Student: The target is a GAF domain-containing protein from Actinomycetota: MKLCKEIEPQIAELLESMAQSLGTDAAGFAVVNGDESIGYCALYNIADHMGKLSVSKGIDVLGMVLATQKTTVIDNYESFPKAISAWIQVGARSVASAPVLVNGNLVGAMTALSIDKKRNFSQADVETIEAFAGRAASLLEVAMSRQT

The starting antibody Fv, numbered sequentially along each chain, is: VH: QVQLQQSDAELVKPGASVKISCKASGYPFIVNFIHWVKQKPEQGLEWIGYIRPSDGEMKYNEKFKGKATLTADKSSSTAYMQLNSLTSEDSAVYFCKMSVASYWGQGTTLTVSS VL: DIVMTQSQKFMSTSLGNRVSVTCKASQNIENDLAWFQQKPGQSPKTLIYSAKVQNSGVPDRFTGSGSGTDFTLTINNVQSEDLAEYFCQQTEDTRFTFGGGTKLEIK

The two are predicted to dock like this:
């Protein structure tokens, strides 16, 4: 969470830009807490209390990224067996999340969300999300090097 | 958790206008679509339109263009529907609802009587 | 527009029985179907969303099934409080359309 605060303005710009590039309603940047959980520390167009949610491996889209370290697409979130009710209650319908890797290590995830409408995420959309995850990784890498 | 509270029943004369409110509590509806639905006695549900308070995106059923005007106030978490040029055909119960299937307002009964 | 059809406008049953309310979509809507219960003088209450997912607080005797174009709400062990009208709604797109409703009567 300290690292997230350091890069918060740059992450906020990345989230808005990613959402605009994809035409999604919302976006999020998550950070890992060791190997065991992952949670959002920055959100675009989502109420701040959703940033307090942390999930373990296999739960939500974030838990899938934590478990697999691969981009995960959920075209119909309400039908996803490991969806959490808090996200359903805010209207999450389709989500895609890409891992943020620094030197091959998972440090976070970038998530695009469609609210109250379903959509499909194409391969081109996935590549866009992964590109933004790479830019987030660069910001994190710089911030991490300053914490000597 | 989330509750949608609508304004009280209205009794109005033909030709008047009325503004029905729908206030969200428990969760701000800034990014969600707020839908409005009409139900006449012993009839089905009819979709009027939606508004998204965060950016003002809206869509109307063609039948209700010119009849209904949807607005929202983010600061009070309240959506509004104004109905114009009222006739007896507008007498109905009107609901607000979030796109999320779980949340319906309690309904507002409108009676248009000469 | 996606037309939603509930072919039975009225159904009658006895306490403890099992009933099935059907709903047909005019085109494939995958799992994007909700079921509502409306008791006289009340607002609709969501029973099922995403065709099969039971809403919080809904008794286990209410189940949803189907996908694509054909959907069923099943009420097991019908209780007296189940006297209501039941509607389906497609949630595939943002232009909402509803089934005509099925009134359940209890003998």
């Amino acid at each position: 969470m300290k690292l997230c605060k350091e890069i918060e303005p740059q992450i906020a710009e990345l989230l808005e830009s990613m959402a605009q590039s994809l035409g999604t309603d919302a976006a999020g940047f998550a950070v890992v807490n060791g190997d065991e959980s992952i949670g959002y520390c920055a959100l675009y167009n989502i109420a701040d209390h959703m940033g307090k949610l942390s999930v373990s491996k296999g739960i939500d889209v974030l838990g899938m990224v934590l478990a697999t370290q691969k981009t995960t697409v959920i075209d119909n979130y309400e039908s996803f067996p490991k969806a959490i009710s808090a996200w359903i209650q805010v209207g999450a319908r389709s989500v895609a999340s890409a891992p943020v890797l620094v030197n091959g290590n998972l440090v976070g995830a970038m998530t695009a969300l469609s609210i109250d409408k379903k959509r499909n995420f194409s391969q081109a959309d996935v590549e866009t999300i992964e590109a933004f995850a790479g830019r987030a990784a660069s910001l994190l890498e710089v911030a991490m090097s300053r914490q000597t | 958790q989330v509750q949608l509270q609508q304004s009280d029943a209205e009794l109005v004369k033909p030709g008047a206008s009325v503004k029905i409110s729908c206030k969200a509590s428990g969760y701000p509806f800034i990014v969600n679509f707020i839908h409005w639905v009409k139900q006449k006695p012993e009839q089905g549900l009819e979709w009027i339109g939606y508004i998204r308070p965060s950016d003002g995106e809206m869509k109307y059923n063609e039948k209700f263009k010119g009849k209904a005007t949807l607005t929202a106030d983010k600061s009070s978490s309240t959506a509004y529907m104004q109905l114009n040029s009222l006739t007896s055909e507008d007498s109905a119960v009107y609901f607000c609802k979030m796109s999320v299937a779980s949340y319906w307002g309690q309904g507002t009964t409108l009676t248009v009587s000469s | 527009d996606i037309v939603m059809t509930q072919s039975q406008k009225f159904m009658s049953t006895s306490l403890g029985n099992r009933v099935s309310v059907t709903c047909k979509a005019s085109q494939n809507i995958e799992n994007d179907l909700a079921w509502f219960q409306q008791k006289p003088g009340q607002s609709p209450k969501t029973l099922i969303y995403s065709a099969k997912v039971q809403n919080s607080g809904v008794p286990d005797r209410f189940t949803g099934s189907g996908s694509g174009t054909d959907f069923t709400l099943t009420i097991n062990n019908v209780q007296s409080e189940d006297l209501a009208e039941y509607f389906c709604q497609q949630t595939e797109d943002t232009r909402f359309t509803f089934g005509g409703g099925t009134k359940l009567e209890i003998k």

Tutor: Every structure and binding outcome here comes from prediction, not measurement.

Student: True or false: the first trial, VH Pro28→Leu, would cost the binder some of its binding.

Tutor: False; it gains a great deal of predicted binding. In CDR-H1, the proline has no steady target contact, while leucine just reaches the target's loop at Asn45, Ile46 and Ala47. Such light contact hardly explains so large a gain, though removing proline may also let the CDR settle differently. The mutation is carried forward.

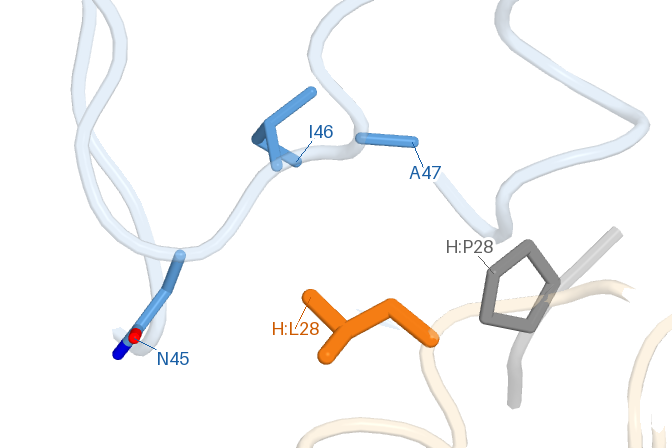
VH Pro28→Leu, with the old side chain in gray, the new one in orange, and target Asn45, Ile46 and Ala47 in blue. Each close-up shows one of several predicted models, with close polar atoms joined by dashes; the text goes by what most predictions agree on, which may be fewer bonds.

Student: Does VH Asn32→Arg/Phe33→Leu/Ser54→Asn weaken binding?

Tutor: No, it is predicted to strengthen it, and all three mutations stay. In CDR-H1, VH Asn32 hydrogen-bonds to target Asp116 and the backbone of Val90. Arginine makes a salt bridge with that aspartate, lies against the valine and hydrogen-bonds to the backbone of target Gln89. VH Leu33 keeps phenylalanine's contacts with target Asp116 and Lys117, and VH Asn54 in CDR-H2 grazes target Asn45. The new charge pair plausibly outweighs the hydrogen bonds that VH Ser102 and VL Asn55 lose with target Gln89, but its effect is not isolated.

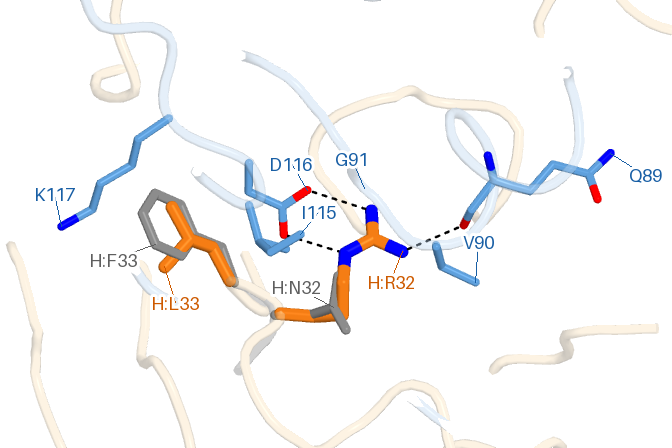
VH Asn32→Arg/Phe33→Leu beside target Gln89, Val90, Asp116 and Lys117.

Student: Does VH Leu33→Phe/Arg52→Ala/Glu57→Val/Tyr103→Gly leave binding intact?

Tutor: No, it severely impairs predicted binding and is discarded. In the best design so far, CDR-H2 supplies salt bridges from VH Arg52 to target Asp25 and from VH Glu57 to target Lys117. Alanine and valine can make neither. That seems a likelier cause than restoring VH Phe33 or losing the faint touch of VH Tyr103 on target Gln89, but the variant has no reliable pose to inspect.

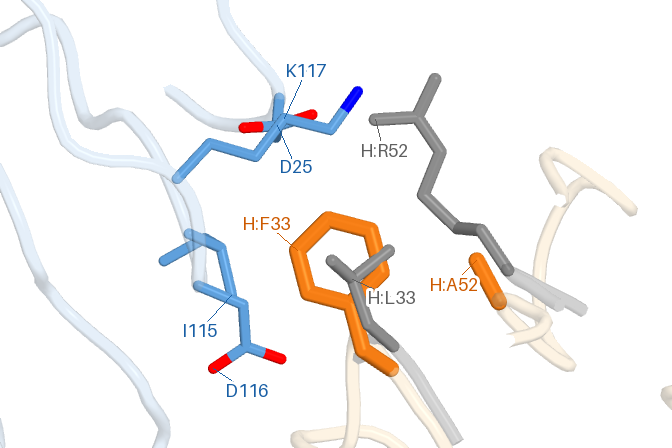
VH Leu33→Phe/Arg52→Ala laid onto the earlier design's pose, with target Asp25, Ile115, Asp116 and Lys117.

Student: True or false: VH Leu28→Gly/Arg32→Met with VL Tyr49→Asp/Thr94→Val would cost some binding.

Tutor: True, much of the predicted binding is lost, so none is kept. Beforehand, VH Leu28 rests on target Val90, VH Arg32 pairs with target Asp116, the framework residue VL Tyr49 lies against target Glu78 and Ile88, and VL Thr94 brushes target Asp116 and Lys117. The new contacts are uncertain. Glycine presumably gives up packing, methionine lacks arginine's charge, and aspartate may repel target Glu78.

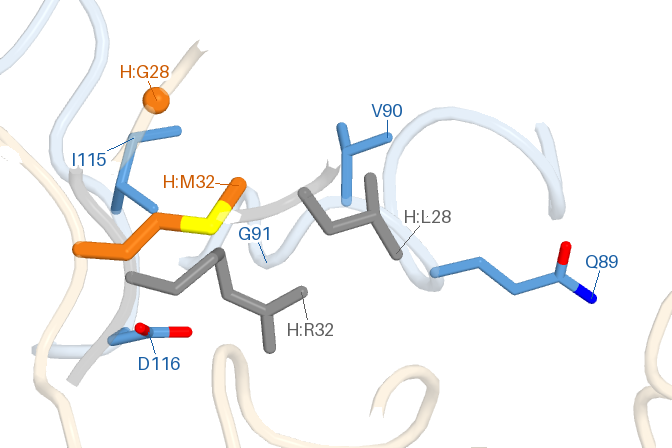
VH Arg32→Met/Leu28→Gly with target Gln89, Val90 and Asp116.

Student: Does VH Ile30→Thr weaken binding?

Tutor: No, predicted binding looks about the same. This CDR-H1 isoleucine only grazes target Asn45, and threonine makes no steady contact, so the larger nonpolar side chain seems dispensable. Elsewhere, VH Val100 gains packing and VL Ser50 a hydrogen bond with target Glu78, without evident benefit. The best design so far stays as it is.

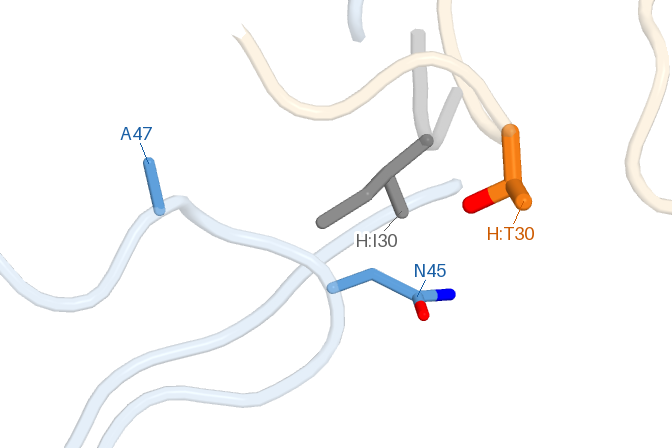
VH Ile30→Thr near target Asn45 and Ala47.

Student: Does VH Asn54→Asp with VL Asp32→Pro/Glu92→Asp leave binding intact?

Tutor: No, modelled binding falls sharply, and the set is dropped. VL Asp32 in CDR-L1, although close to the like charge of target Glu78, forms salt bridges with target Arg93 and Lys118 and a hydrogen bond with target Asn76. VL Glu92 in CDR-L3 pairs with the same lysine. Proline removes one acid, and aspartate shortens the other, perhaps beyond reach. VH Asn54 has only a light touch on target Asn45 to lose. Without a dependable new pose, this reading remains an inference.

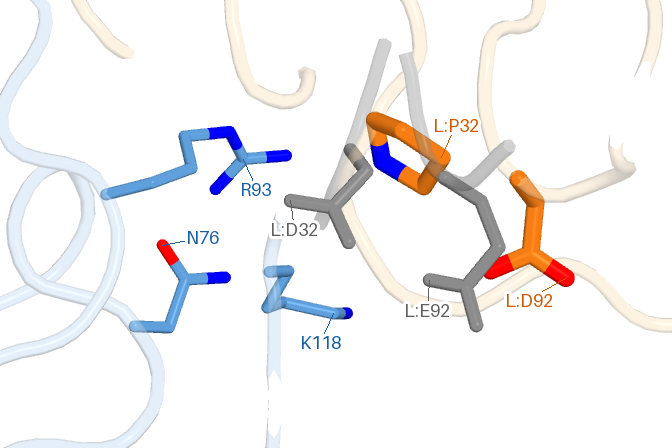
VL Asp32→Pro/Glu92→Asp placed on the earlier design's pose, with target Asn76, Arg93 and Lys118.

Student: True or false: VH Ile30→Leu/Arg32→Val with VL Ser50→Tyr would cost some binding.

Tutor: True, the predicted loss is large, and these are set aside. The variant cannot be placed with confidence, but valine could not reproduce the salt bridge from VH Arg32 to target Asp116. In CDR-L2, VL Ser50 sits against target Glu78, where a bulky tyrosine might crowd the interface. VH Ile30, which just skims target Asn45, probably matters less.

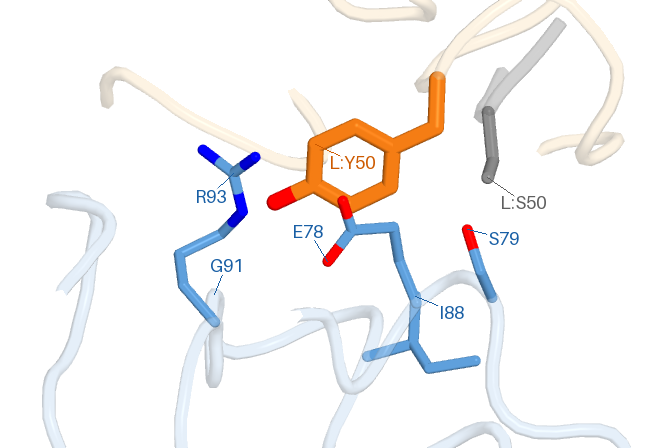
VL Ser50→Tyr among target Glu78, Ser79, Ile88 and Arg93.

Student: Does VH Ile30→Thr with VL Asn31→Lys/Lys52→Ser/Thr94→Glu weaken binding?

Tutor: No, it strengthens predicted binding, and all four are carried forward. In CDR-L3, VL Thr94 only brushes target Asp116 and Lys117, whereas the longer, negative glutamate lies along that lysine and forms a salt bridge. VH Thr30 and VL Lys31 give up faint contacts with target Asn45 and Ser79 respectively, and VL position 52 has no steady contact either way. VH Arg52 also gains packing on target Asp25 and a hydrogen bond to the backbone of target Ile115, while VH Glu57 comes near that aspartate's like charge. The closer fit around target Ile115 and Lys117 may help, but no single mutation can take the credit.

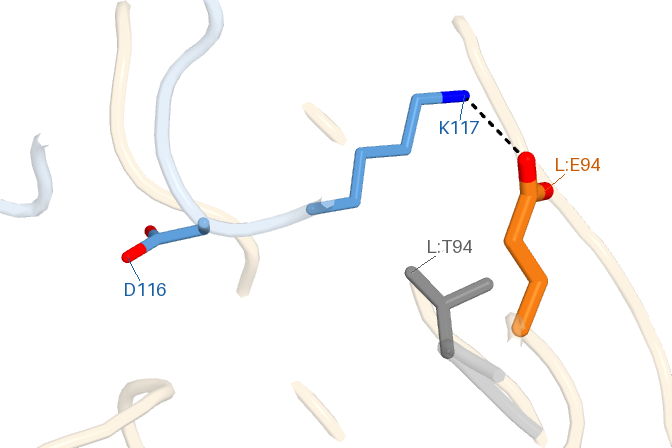
VL Thr94→Glu beside target Asp116 and Lys117.

Student: Does VH Glu57→Lys leave binding intact?

Tutor: No, it greatly impairs computed binding, so glutamate stays. This CDR-H2 residue forms a salt bridge with target Lys117 while lying near target Asp25. Lysine might seem to suit the aspartate, yet no trustworthy pose emerges. Because the mutation comes alone, it suggests that turning attraction to target Lys117 into repulsion outweighs any such benefit.

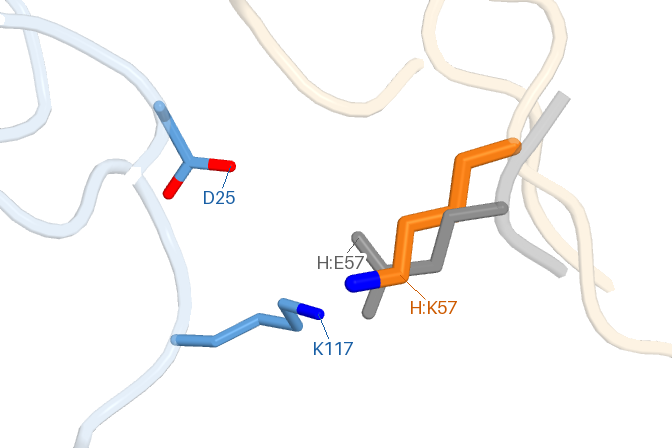
VH Glu57→Lys with target Asp25 and Lys117.

Student: True or false: VH Ser99→Ala would cost some binding.

Tutor: False; predicted binding is retained at about the same level. The CDR-H3 serine rests against target Asp116, and alanine touches it more lightly. A hydrogen bond from VL Ser50 to target Glu78 also disappears. Neither that bond nor the hydroxyl of VH Ser99 appears essential, but with no gain the mutation is not adopted.

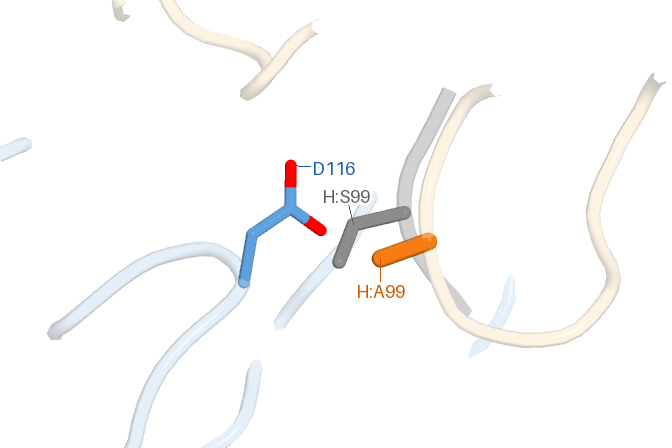
VH Ser99→Ala next to target Asp116.

Student: Does VH Val31→Ser/Asp55→Asn/Val100→Ala weaken binding?

Tutor: No, binding is expected to be stronger, and this becomes the best design so far. In CDR-H1, VH Val31 packs against target Asp25, Asn45 and Ile115. Serine keeps the asparagine contact and hydrogen-bonds to its backbone. VH position 55 has no steady contact before or after, and VH Ala100 in CDR-H3 loses valine's contact with target Glu78. Meanwhile VH Thr30 gains a hydrogen bond to target Asn45, and VH Asn54 settles against that residue and hydrogen-bonds to target Tyr44. This polar network may explain the gain, which comes even though VL Glu94 loses its salt bridge to target Lys117.

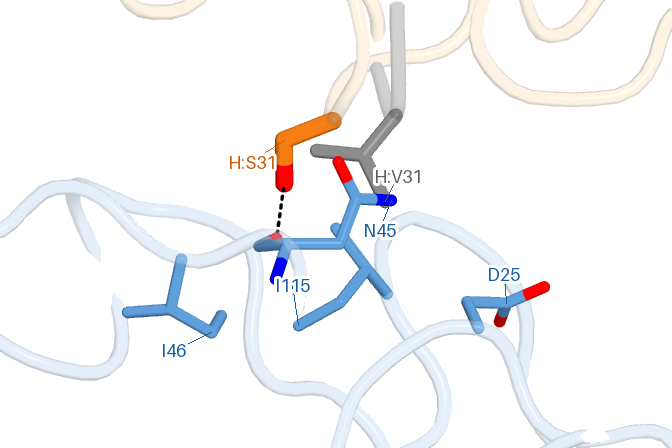
VH Val31→Ser with target Asp25, Asn45, Ile46 and Ile115.

Student: Does VH Leu28→Lys/Leu33→Asn/Arg52→Gly leave binding intact?

Tutor: No, predicted binding is far weaker, and the mutations are dropped. Glycine cannot replace the salt bridge from VH Arg52 to target Asp25 or its hydrogen bond to the backbone of target Ile115. Polar replacements may also disturb the packing of VH Leu28 on target Asn45 and Ile46, and of VH Leu33 on target Asp116. The new pose is too uncertain to say more.

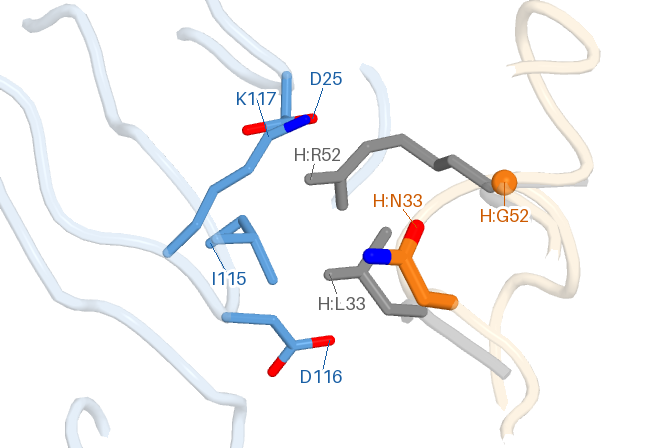
VH Leu33→Asn/Arg52→Gly near target Asp25, Ile115, Asp116 and Lys117.

Student: True or false: VH Leu33→Asp/Ser99→Gly with VL Glu92→Lys would cost some binding.

Tutor: True, modelled binding drops steeply, and nothing is kept. VH Leu33 and VH Ser99 both lie against target Asp116, with the leucine's backbone hydrogen-bonding to it, and VL Glu92 pairs with target Lys118. No convincing pose results, but the mutations would put acid beside acid and lysine beside lysine, so repulsion is a reasonable guess.

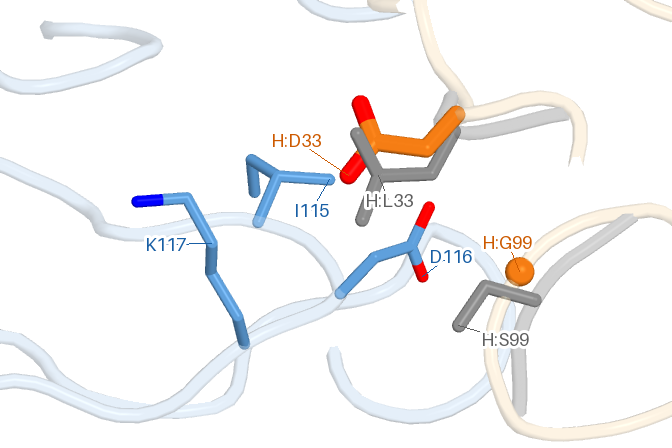
VH Leu33→Asp/Ser99→Gly overlaid on the earlier design's pose, with target Ile115, Asp116 and Lys117.

Student: Does VH Arg32→His/Asn54→Ser/Ser99→Gly weaken binding?

Tutor: Yes, it is predicted to, and the set is not kept. VH His32 still touches target Val90 and Asp116, but a hydrogen bond replaces the salt bridge, and arginine's bonds to the backbone of target Gln89 and Val90 vanish. That fits a shorter, mostly neutral side chain. VH Ser54 loses the hydrogen bond to target Tyr44, and VH Gly99 scarcely reaches target Asp116. A new bond from the VH Ala100 backbone to that aspartate and a restored salt bridge from VL Glu94 to target Lys117 apparently do not compensate.

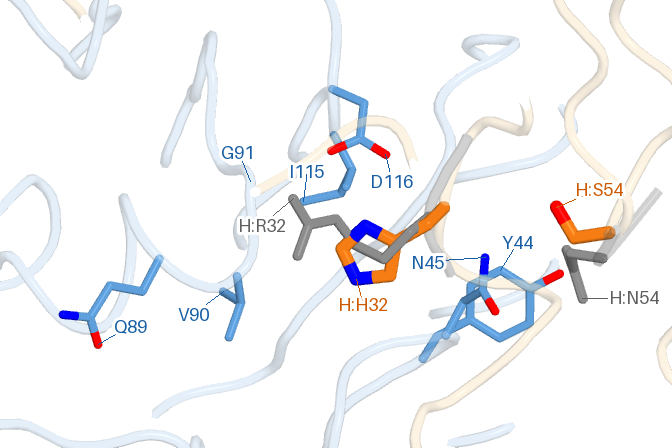
VH Arg32→His/Asn54→Ser with target Tyr44, Asn45, Gln89, Val90 and Asp116.

Student: Which design is best overall?

Tutor: The one completed by VH Val31→Ser/Asp55→Asn/Val100→Ala, which has a confidently modelled interface and far better predicted binding than the start. Its sequence is: VH: QVQLQQSDAELVKPGASVKISCKASGYLFTSRLIHWVKQKPEQGLEWIGYIRPNNGEMKYNEKFKGKATLTADKSSSTAYMQLNSLTSEDSAVYFCKMSAASYWGQGTTLTVSS VL: DIVMTQSQKFMSTSLGNRVSVTCKASQNIEKDLAWFQQKPGQSPKTLIYSASVQNSGVPDRFTGSGSGTDFTLTINNVQSEDLAEYFCQQTEDERFTFGGGTKLEIK

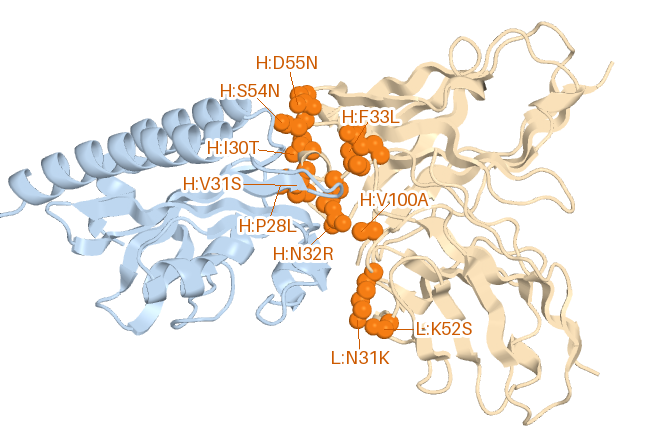
The whole final complex, with the target in pale blue, the binder in pale orange, and side chains that differ from the start as orange spheres.

Student: What does this target want from a binder?

Tutor: The predictions favor matched charges: arginines at VH 32 and VH 52 for target Asp116 and Asp25, glutamate at VH 57 for target Lys117, and acids at VL 30, 32 and 92 around target Lys118, with VL Asp32 also reaching target Arg93. Near target Tyr44 to Ile46, they favor leucine at VH 28 and small hydrogen-bonding side chains at VH 30, 31 and 54. VH Leu33 and VL Tyr49 add packing, while VH 99 accepts serine or alanine.

They disfavor reversing the interface charges, replacing either arginine, or keeping proline at VH 28. The preferences for VH Leu28 and VH Glu57 rest on single mutations; the others are inferred from contacts and combined changes, and are less certain.